# Designing a minibinder for a DUF4253 protein

The target was a DUF4253 domain-containing protein from Cyanophyceae.

Target sequence: MMKHMDLNQAFNQIRTLGTNGINCDVTTENIIERLSTWSKNFEFDVLEIDYATVKLAFKTMPKELRKFCEEVYEFCPDTIDQGYGCLMDLIEIAEAHGQQIPPENLELMEGLDPDSDDFGLEVMQRDLLRTKTLTLWWD

Starting binder sequence: MSFSLDHLKAFIRAMLSSKGVERVRNLDKDEESVEAFEALLDHYEGLKERLLKRAARKGVSEDDVEEVMEAAREAVEEIRRR

Backbone model:
Amino acid sequence: MMKHMDLNQAFNQIRTLGTNGINCDVTTENIIERLSTWSKNFEFDVLEIDYATVKLAFKTMPKELRKFCEEVYEFCPDTIDQGYGCLMDLIEIAEAHGQQIPPENLELMEGLDPDSDDFGLEVMQRDLLRTKTLTLWWD
Amino acid sequence: MSFSLDHLKAFIRAMLSSKGVERVRNLDKDEESVEAFEALLDHYEGLKERLLKRAARKGVSEDDVEEVMEAAREAVEEIRRR
Repeated sequence: MMKHMDLNQAFNQIRTLGTNGINCDVTTENIIERLSTWSKNFEFDVLEIDYATVKLAFKTMPKELRKFCEEVYEFCPDTIDQGYGCLMDLIEIAEAHGQQIPPENLELMEGLDPDSDDFGLEVMQRDLLRTKTLTLWWD
Repeated sequence: MSFSLDHLKAFIRAMLSSKGVERVRNLDKDEESVEAFEALLDHYEGLKERLLKRAARKGVSEDDVEEVMEAAREAVEEIRRR
């Protein structure tokens, strides 16, 4: 069963594993500094730490959620470039192969233009509000 | 026959990664993963321009993406011959 970690436990584990996003020029200390800064603005727990992944659970949401999502994108481009920005591609492939699309994924895209520059950020914002979690990864 | 969006997402992550060939080689070869590889292989040419633009943002060249696609084709062929 996954347990929420407080920040001190999370920072110790991040240092022990050497968690980083070096392919995106994000160091282990950059991650610790970012989480520390975020913790001054909203409350969250850490659910998962791996060599290039950190998963958060929000207890409170950032006040300016869209600005927070833009901050996440700058810090962790893969959340959009490999993640939320690809949602339409994923759905197109799945539908072409006759797969059912979970309704929650269709809801994330509802009314959005997938060719808009803002598509991935809007999908992220919707998913953060729904799940109250954020997964950061650097590939 | 079916696969989840998570399987397809893992493969797109491999295509957009400098470690993509390694990731394809290390993916579980269960039927759902193989079907996700087949689905993306079947549709890659229609998605190629979008995916290559995203790859370029990460410094992943077209040659690197094509190498991942070839590794995936080889993996699928090996499994389906059995």

All structures and binding effects here were computed, and would need experiments to confirm them.

## The Leu90 surface and its polar surroundings

Introducing L5Q+R54A gave a decline in predicted binding. In the starting binder, Leu5 lay against target Leu90 and Asn105, while Arg54 formed a salt bridge with target Asp89, hydrogen-bonded to the Gly85 backbone and touched Cys86. The variant could not be placed reliably. Making the leucine polar or removing the arginine's charge could each have been responsible.

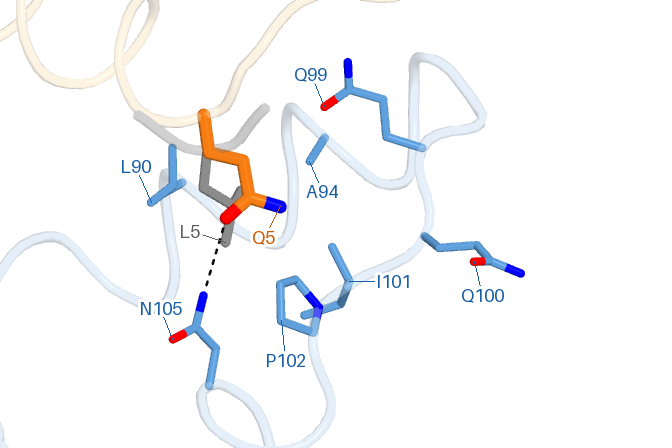
L5Q near target Leu90 and Asn105, with the old side chain gray, the new one orange and target residues blue. Throughout, dashed lines are the polar contacts of just the one model drawn; only those that persist from model to model count as bonds in the text.

The model estimated that F3I+S17Q+L40E greatly diminished binding. Binder Phe3 had rested against target His97 and Gln99, binder Ser17 had hydrogen-bonded to target Asp139, and binder Leu40 had grazed target Ile93. No dependable complex emerged, and the loss of an aromatic ring could not be separated from the longer polar side chain or the new charge.

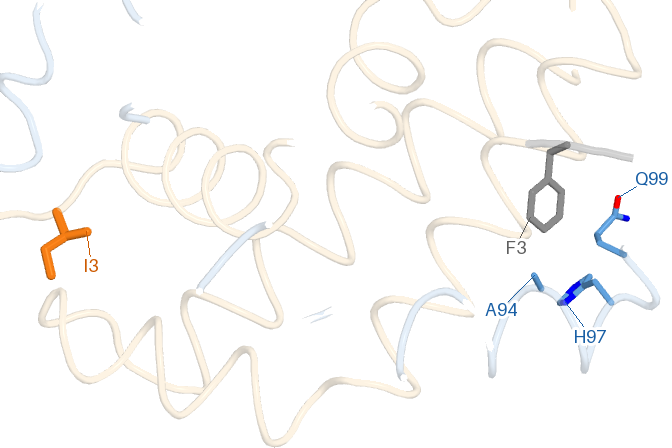
F3I, overlaid on the parent's pose, beside target Ala94, His97 and Gln99.

The thing to know about R54Q+R57Y was that it weakened the predicted interaction. These arginines on binder helix 3 had paired with target Asp89 and Asp81, respectively. Glutamine and tyrosine can donate hydrogen bonds but carry no positive charge, so they probably suited this acidic stretch less well. The variant's own placement was too uncertain to interpret.

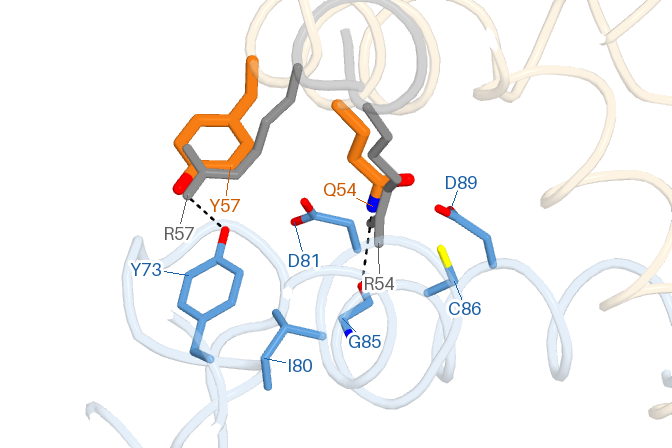
R54Q+R57Y with target Asp81, Gly85, Cys86 and Asp89.

## Helix 3 against target Ile93 and His97

With H43E, the binder's predicted affinity rose. On helix 3, His43 had touched target Ile93 and Ala96. Glutamate kept those contacts and also reached target His97 with a hydrogen bond, a plausible source of the gain because a carboxylate readily accepts one from histidine. Elsewhere, binder Asp42 met target His97 and binder Arg50 paired with target Asp115, while binder Leu5 traded target Asn105 for Pro102 and binder Ser17 lost its hydrogen bond. This variant became the parent sequence, the baseline for further mutations.

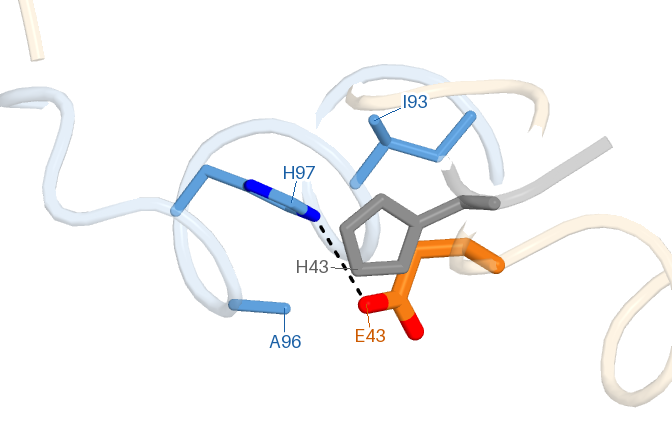
H43E beside target Ile93, Ala96 and His97.

So, the L47I variant versus the parent sequence: they were predicted to bind about equally. Leu47 on binder helix 3 had contacted target Asp89 and Ile93, whereas isoleucine reached only Asp89. Binder Leu5 also left target Pro102. A differently branched hydrophobic side chain seemed tolerable, but it was not adopted.

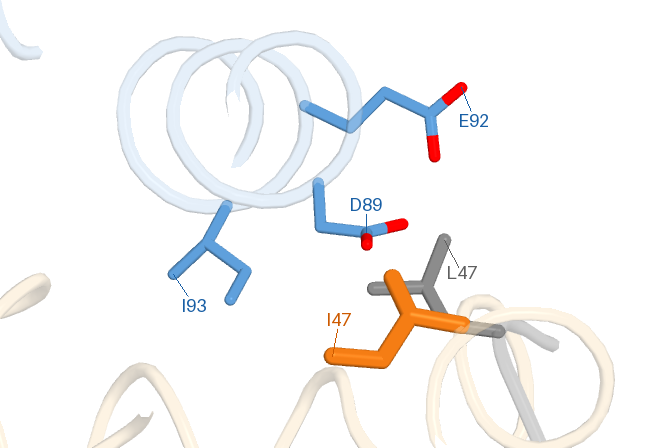
L47I with target Asp89, Glu92 and Ile93.

With K19R+L47I, predicted affinity stayed about where it was. Binder Lys19, in a loop, had no lasting partner, and arginine only brushed target Asn23. Binder Ile47 again kept target Asp89 but not Ile93. Binder Arg54 gained contact with target Asp81, while binder Phe3 lost a backbone hydrogen bond to target Gln99 and binder Leu5 left target Pro102. These shifts were apparently minor or offsetting, and the parent sequence stood.

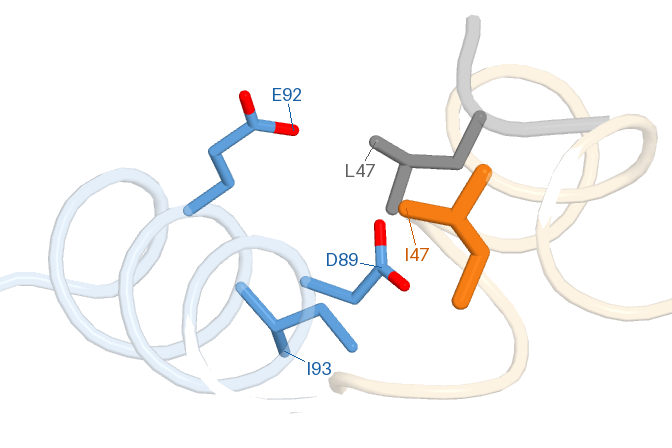
The L47I mutation of K19R+L47I, near target Asp89, Glu92 and Ile93.

## The N-terminal loop, helix 1 and their neighbours

Introducing F3T+R13M brought a steep decline in predicted binding. Binder Phe3 had contacted target His97 and Gln99, while Arg13 on binder helix 1 had lain against target Gln82 and Trp137, with a backbone hydrogen bond to Gln82. The variant had no trustworthy placement. Threonine and methionine lack the flat faces of a ring and a guanidinium group, so packing may have suffered at either site.

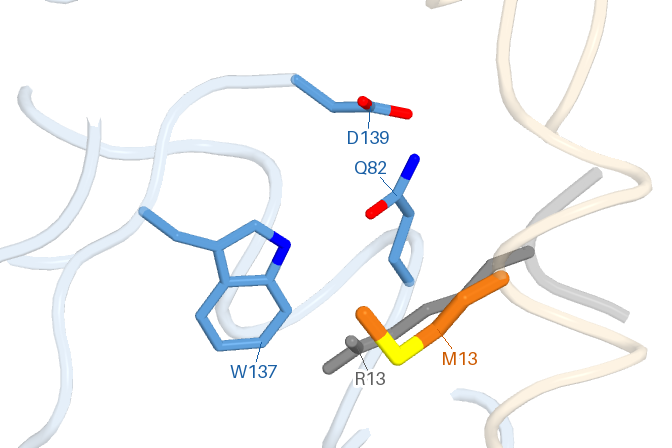
R13M near target Gln82, Trp137 and Asp139.

The model estimated that K9A left binding essentially unchanged. Lys9 on binder helix 1 had touched target Leu90, and alanine still did. This suggested that the contact needed only the part of the residue nearest the backbone, with little help from the charged tip. The parent sequence kept its lysine.

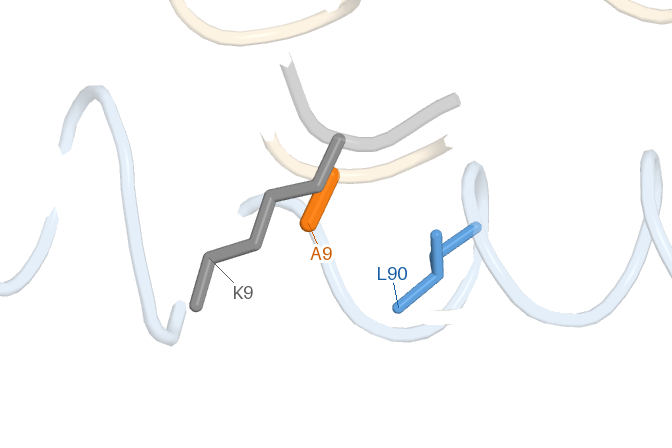
K9A beside target Leu90.

The main point about F3Y+K9F+L47E was that it severely weakened the modelled interaction. In the parent, Phe3 had met target His97 and Gln99, Lys9 target Leu90, and Leu47 target Asp89 and Ile93. A glutamate near Asp89 could have been repelled, and the added hydroxyl or bulky ring could have crowded the interface. Without a reliable structure, these remained guesses.

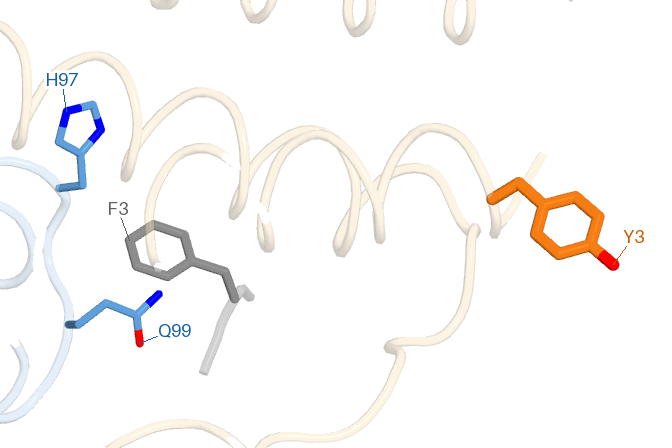
F3Y, superimposed on the parent's pose, with target His97 and Gln99.

For L8Y, the prediction was reduced binding. Leu8 on binder helix 1 had nestled against target Leu90 and Ile93, whereas tyrosine met Ile93 and Ala94. Nearby, binder Phe3 lost its contact with target His97 and its backbone hydrogen bond to Gln99, and binder Leu5 lost target Pro102. The larger, polar-tipped ring probably fitted this hydrophobic spot poorly and displaced its neighbours.

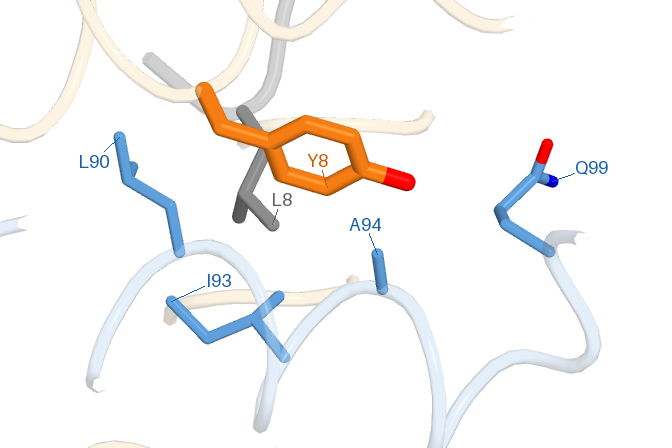
L8Y among target Leu90, Ile93, Ala94 and Gln99.

Set against the parent sequence, K9I+R13I+R23L was predicted to bind far more weakly. Binder Lys9 had touched target Leu90, binder Arg13 had engaged target Gln82 and Trp137, and Arg23 on binder helix 2 had formed a salt bridge with target Asp139. No convincing arrangement was found. Since Lys9's charge had seemed dispensable, the lost arginines were likelier causes, although isoleucine at position 9 was not tested alone.

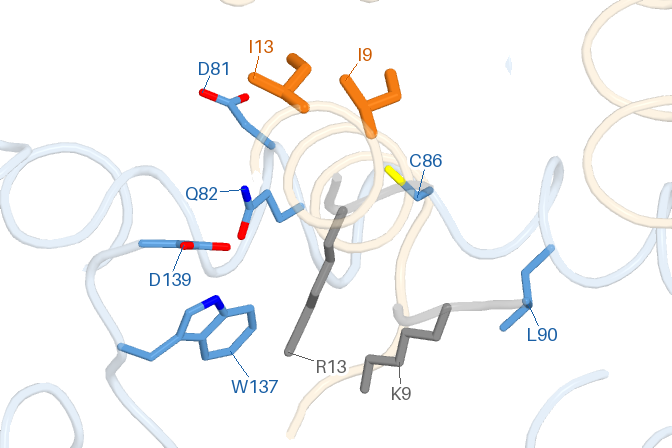
K9I+R13I, laid onto the parent's pose, near target Gln82, Cys86, Leu90 and Trp137.

With L5E+R23A+K53Y, computed affinity fell sharply. Binder Leu5 had touched target Pro102, and binder Arg23 and Lys53 had paired with target Asp139 and Asp117. The variant, whose position on the target was unresolved, removed positive charge and added negative charge. That combination plausibly worked against binding to such an acidic surface.

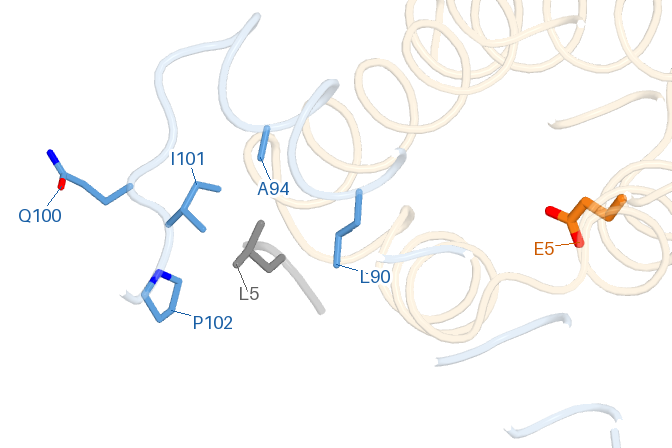
L5E, overlaid on the parent's pose, near target Leu90, Ile101 and Pro102.

## Helix 3 and the region around target Asp139

Introducing K19R+G46K+L47I gave an improvement in predicted binding. Unlike the lysine before it, binder Arg19 skimmed target Asn23 and Asp139, and binder Ile47 kept leucine's contacts with target Asp89 and Ile93. Binder Ser17 regained its hydrogen bond to target Asp139, binder Arg54 met target Asp81, and binder Leu5 left target Pro102.

K19R+L47I had been neutral on the same parent, so G46K made the difference in this combination. Neither glycine nor lysine there held a lasting target contact, but lysine may have steadied helix 3 or added favorable charge. All three mutations entered the parent sequence.

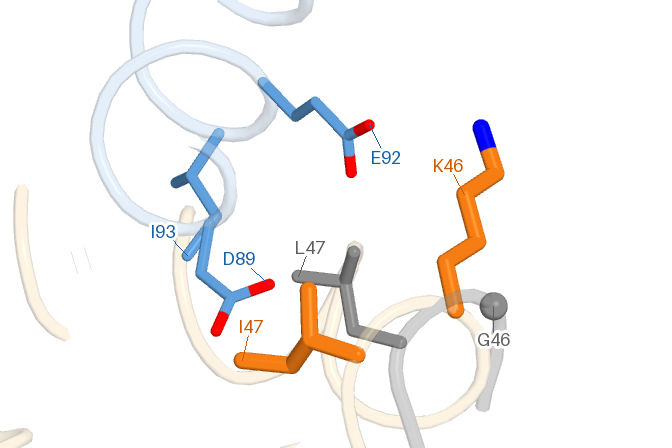
G46K+L47I with target Asp89, Glu92 and Ile93.

The model estimated that R23Y diminished binding. Binder Arg23 had lain against target Asp139 and formed a salt bridge with it, whereas tyrosine offered only a hydrogen bond. As a lone mutation, this gave cleaner evidence that a neutral donor was probably a poor substitute for positive charge here.

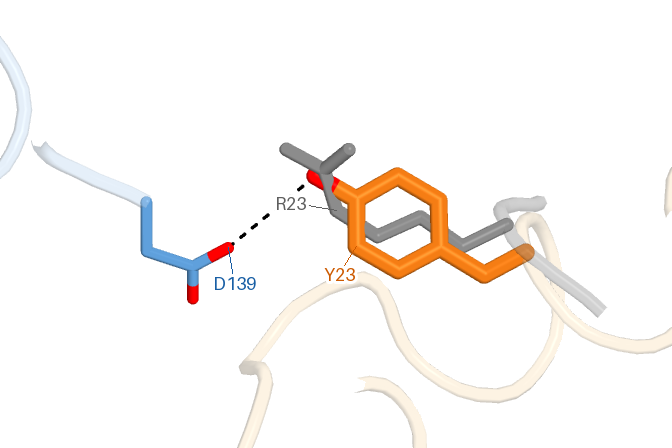
R23Y beside target Asp139.

## Helix 1 against target Leu90

The thing to know about L5Y+A39M+D42E was that it greatly weakened the predicted interaction. Binder Leu5 had touched target Leu90, and tyrosine added Ala94, Pro102 and a hydrogen bond to Asn105. Binder positions 39 and 42 both stayed against target His97, with the methionine also reaching Gln99. Binder Phe3, however, lost target His97. Crowding was possible, but the contacts did not explain so large a drop.

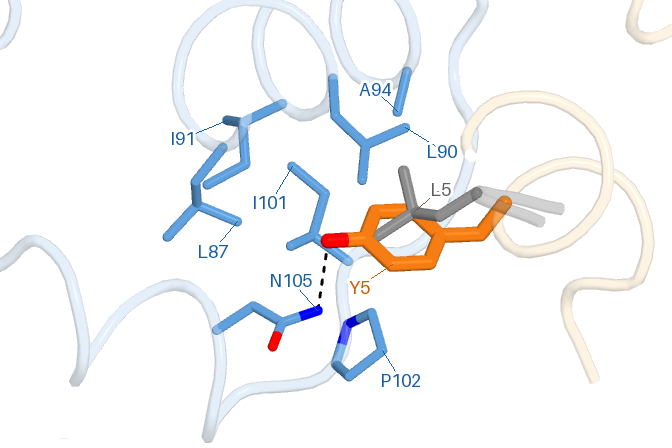
L5Y among target Leu90, Ala94, Pro102 and Asn105.

For L5E+R23A, the computed verdict was reduced binding. Binder position 5 exchanged hydrophobic contact with target Leu90 for a hydrogen bond to Asn105. Binder Ala23 could not reach target Asp139 as arginine had, and binder Ser17 lost its bond to that residue too, although binder Phe3 gained target Ile93. Either the lost packing or the lost salt bridge could have accounted for the decline.

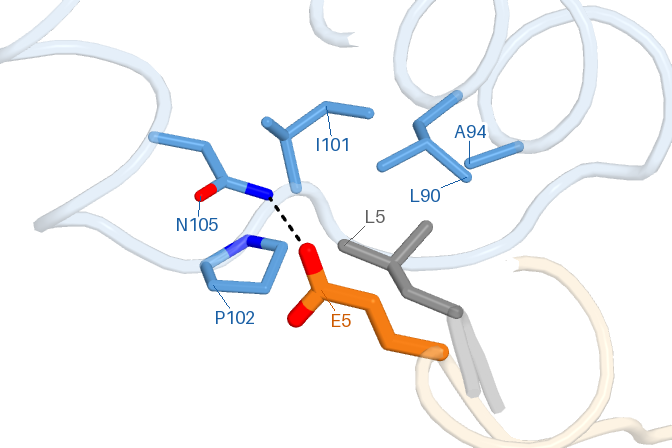
L5E near target Leu90, Pro102 and Asn105.

Compared with the parent sequence, K9A+I79R was predicted to bind more tightly. Binder Ala9 kept lysine's contact with target Leu90, and binder Leu5 gained target Ile91 and Ile101. Position 79, on binder helix 4, had no persistent target contact before or after. Helix 1 may have settled more snugly, or the arginine may have helped indirectly. K9A had been neutral on a different parent, so neither mutation could take sole credit. Both were kept.

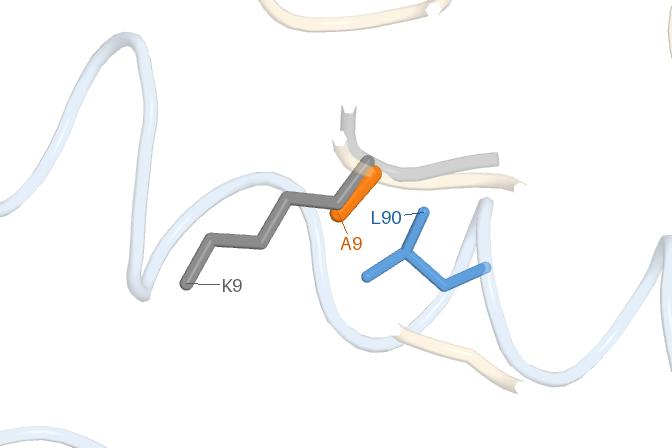
The K9A mutation of K9A+I79R, beside target Leu90.

## The whole interface

The best design overall carried K9A+K19R+H43E+G46K+L47I+I79R. It was predicted to bind far better than the starting sequence, and its interface was modelled with confidence.

Final binder sequence: MSFSLDHLAAFIRAMLSSRGVERVRNLDKDEESVEAFEALLDEYEKIKERLLKRAARKGVSEDDVEEVMEAAREAVEERRRR

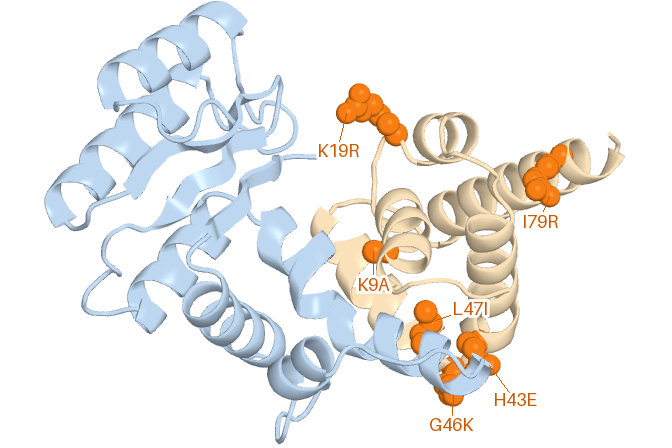
The final complex, with the target pale blue, the binder pale orange and side chains that differ from the start as orange spheres.

The predictions favored a hydrophobic centre of modest-sized side chains, with binder Leu5, Leu8 and Ile12 around target Leu90, and leucine or isoleucine at binder position 47 against target Ile93. Alanine sufficed at binder position 9. Beside target His97, they favored phenylalanine at binder position 3 and a hydrogen-bond-accepting glutamate at 43. Binder Arg13 remained against target Gln82 and Trp137, although, like Phe3, it was only ever replaced alongside other mutations.

Around that centre, the predictions favored positive charge facing the target's acids. Binder Arg23 paired with target Asp139, while binder Arg50, Arg54, Arg57 and Lys58 faced target Glu92, Asp89, Asp81 and Asp78. Lysine was preferred to glycine at binder position 46, at least alongside Arg19 and Ile47. The clearest things to avoid were tyrosines at binder positions 8 and 23. The combined mutations also argued against stripping arginines from the interface or putting polar or bulky side chains at binder position 5, even when they made new contacts.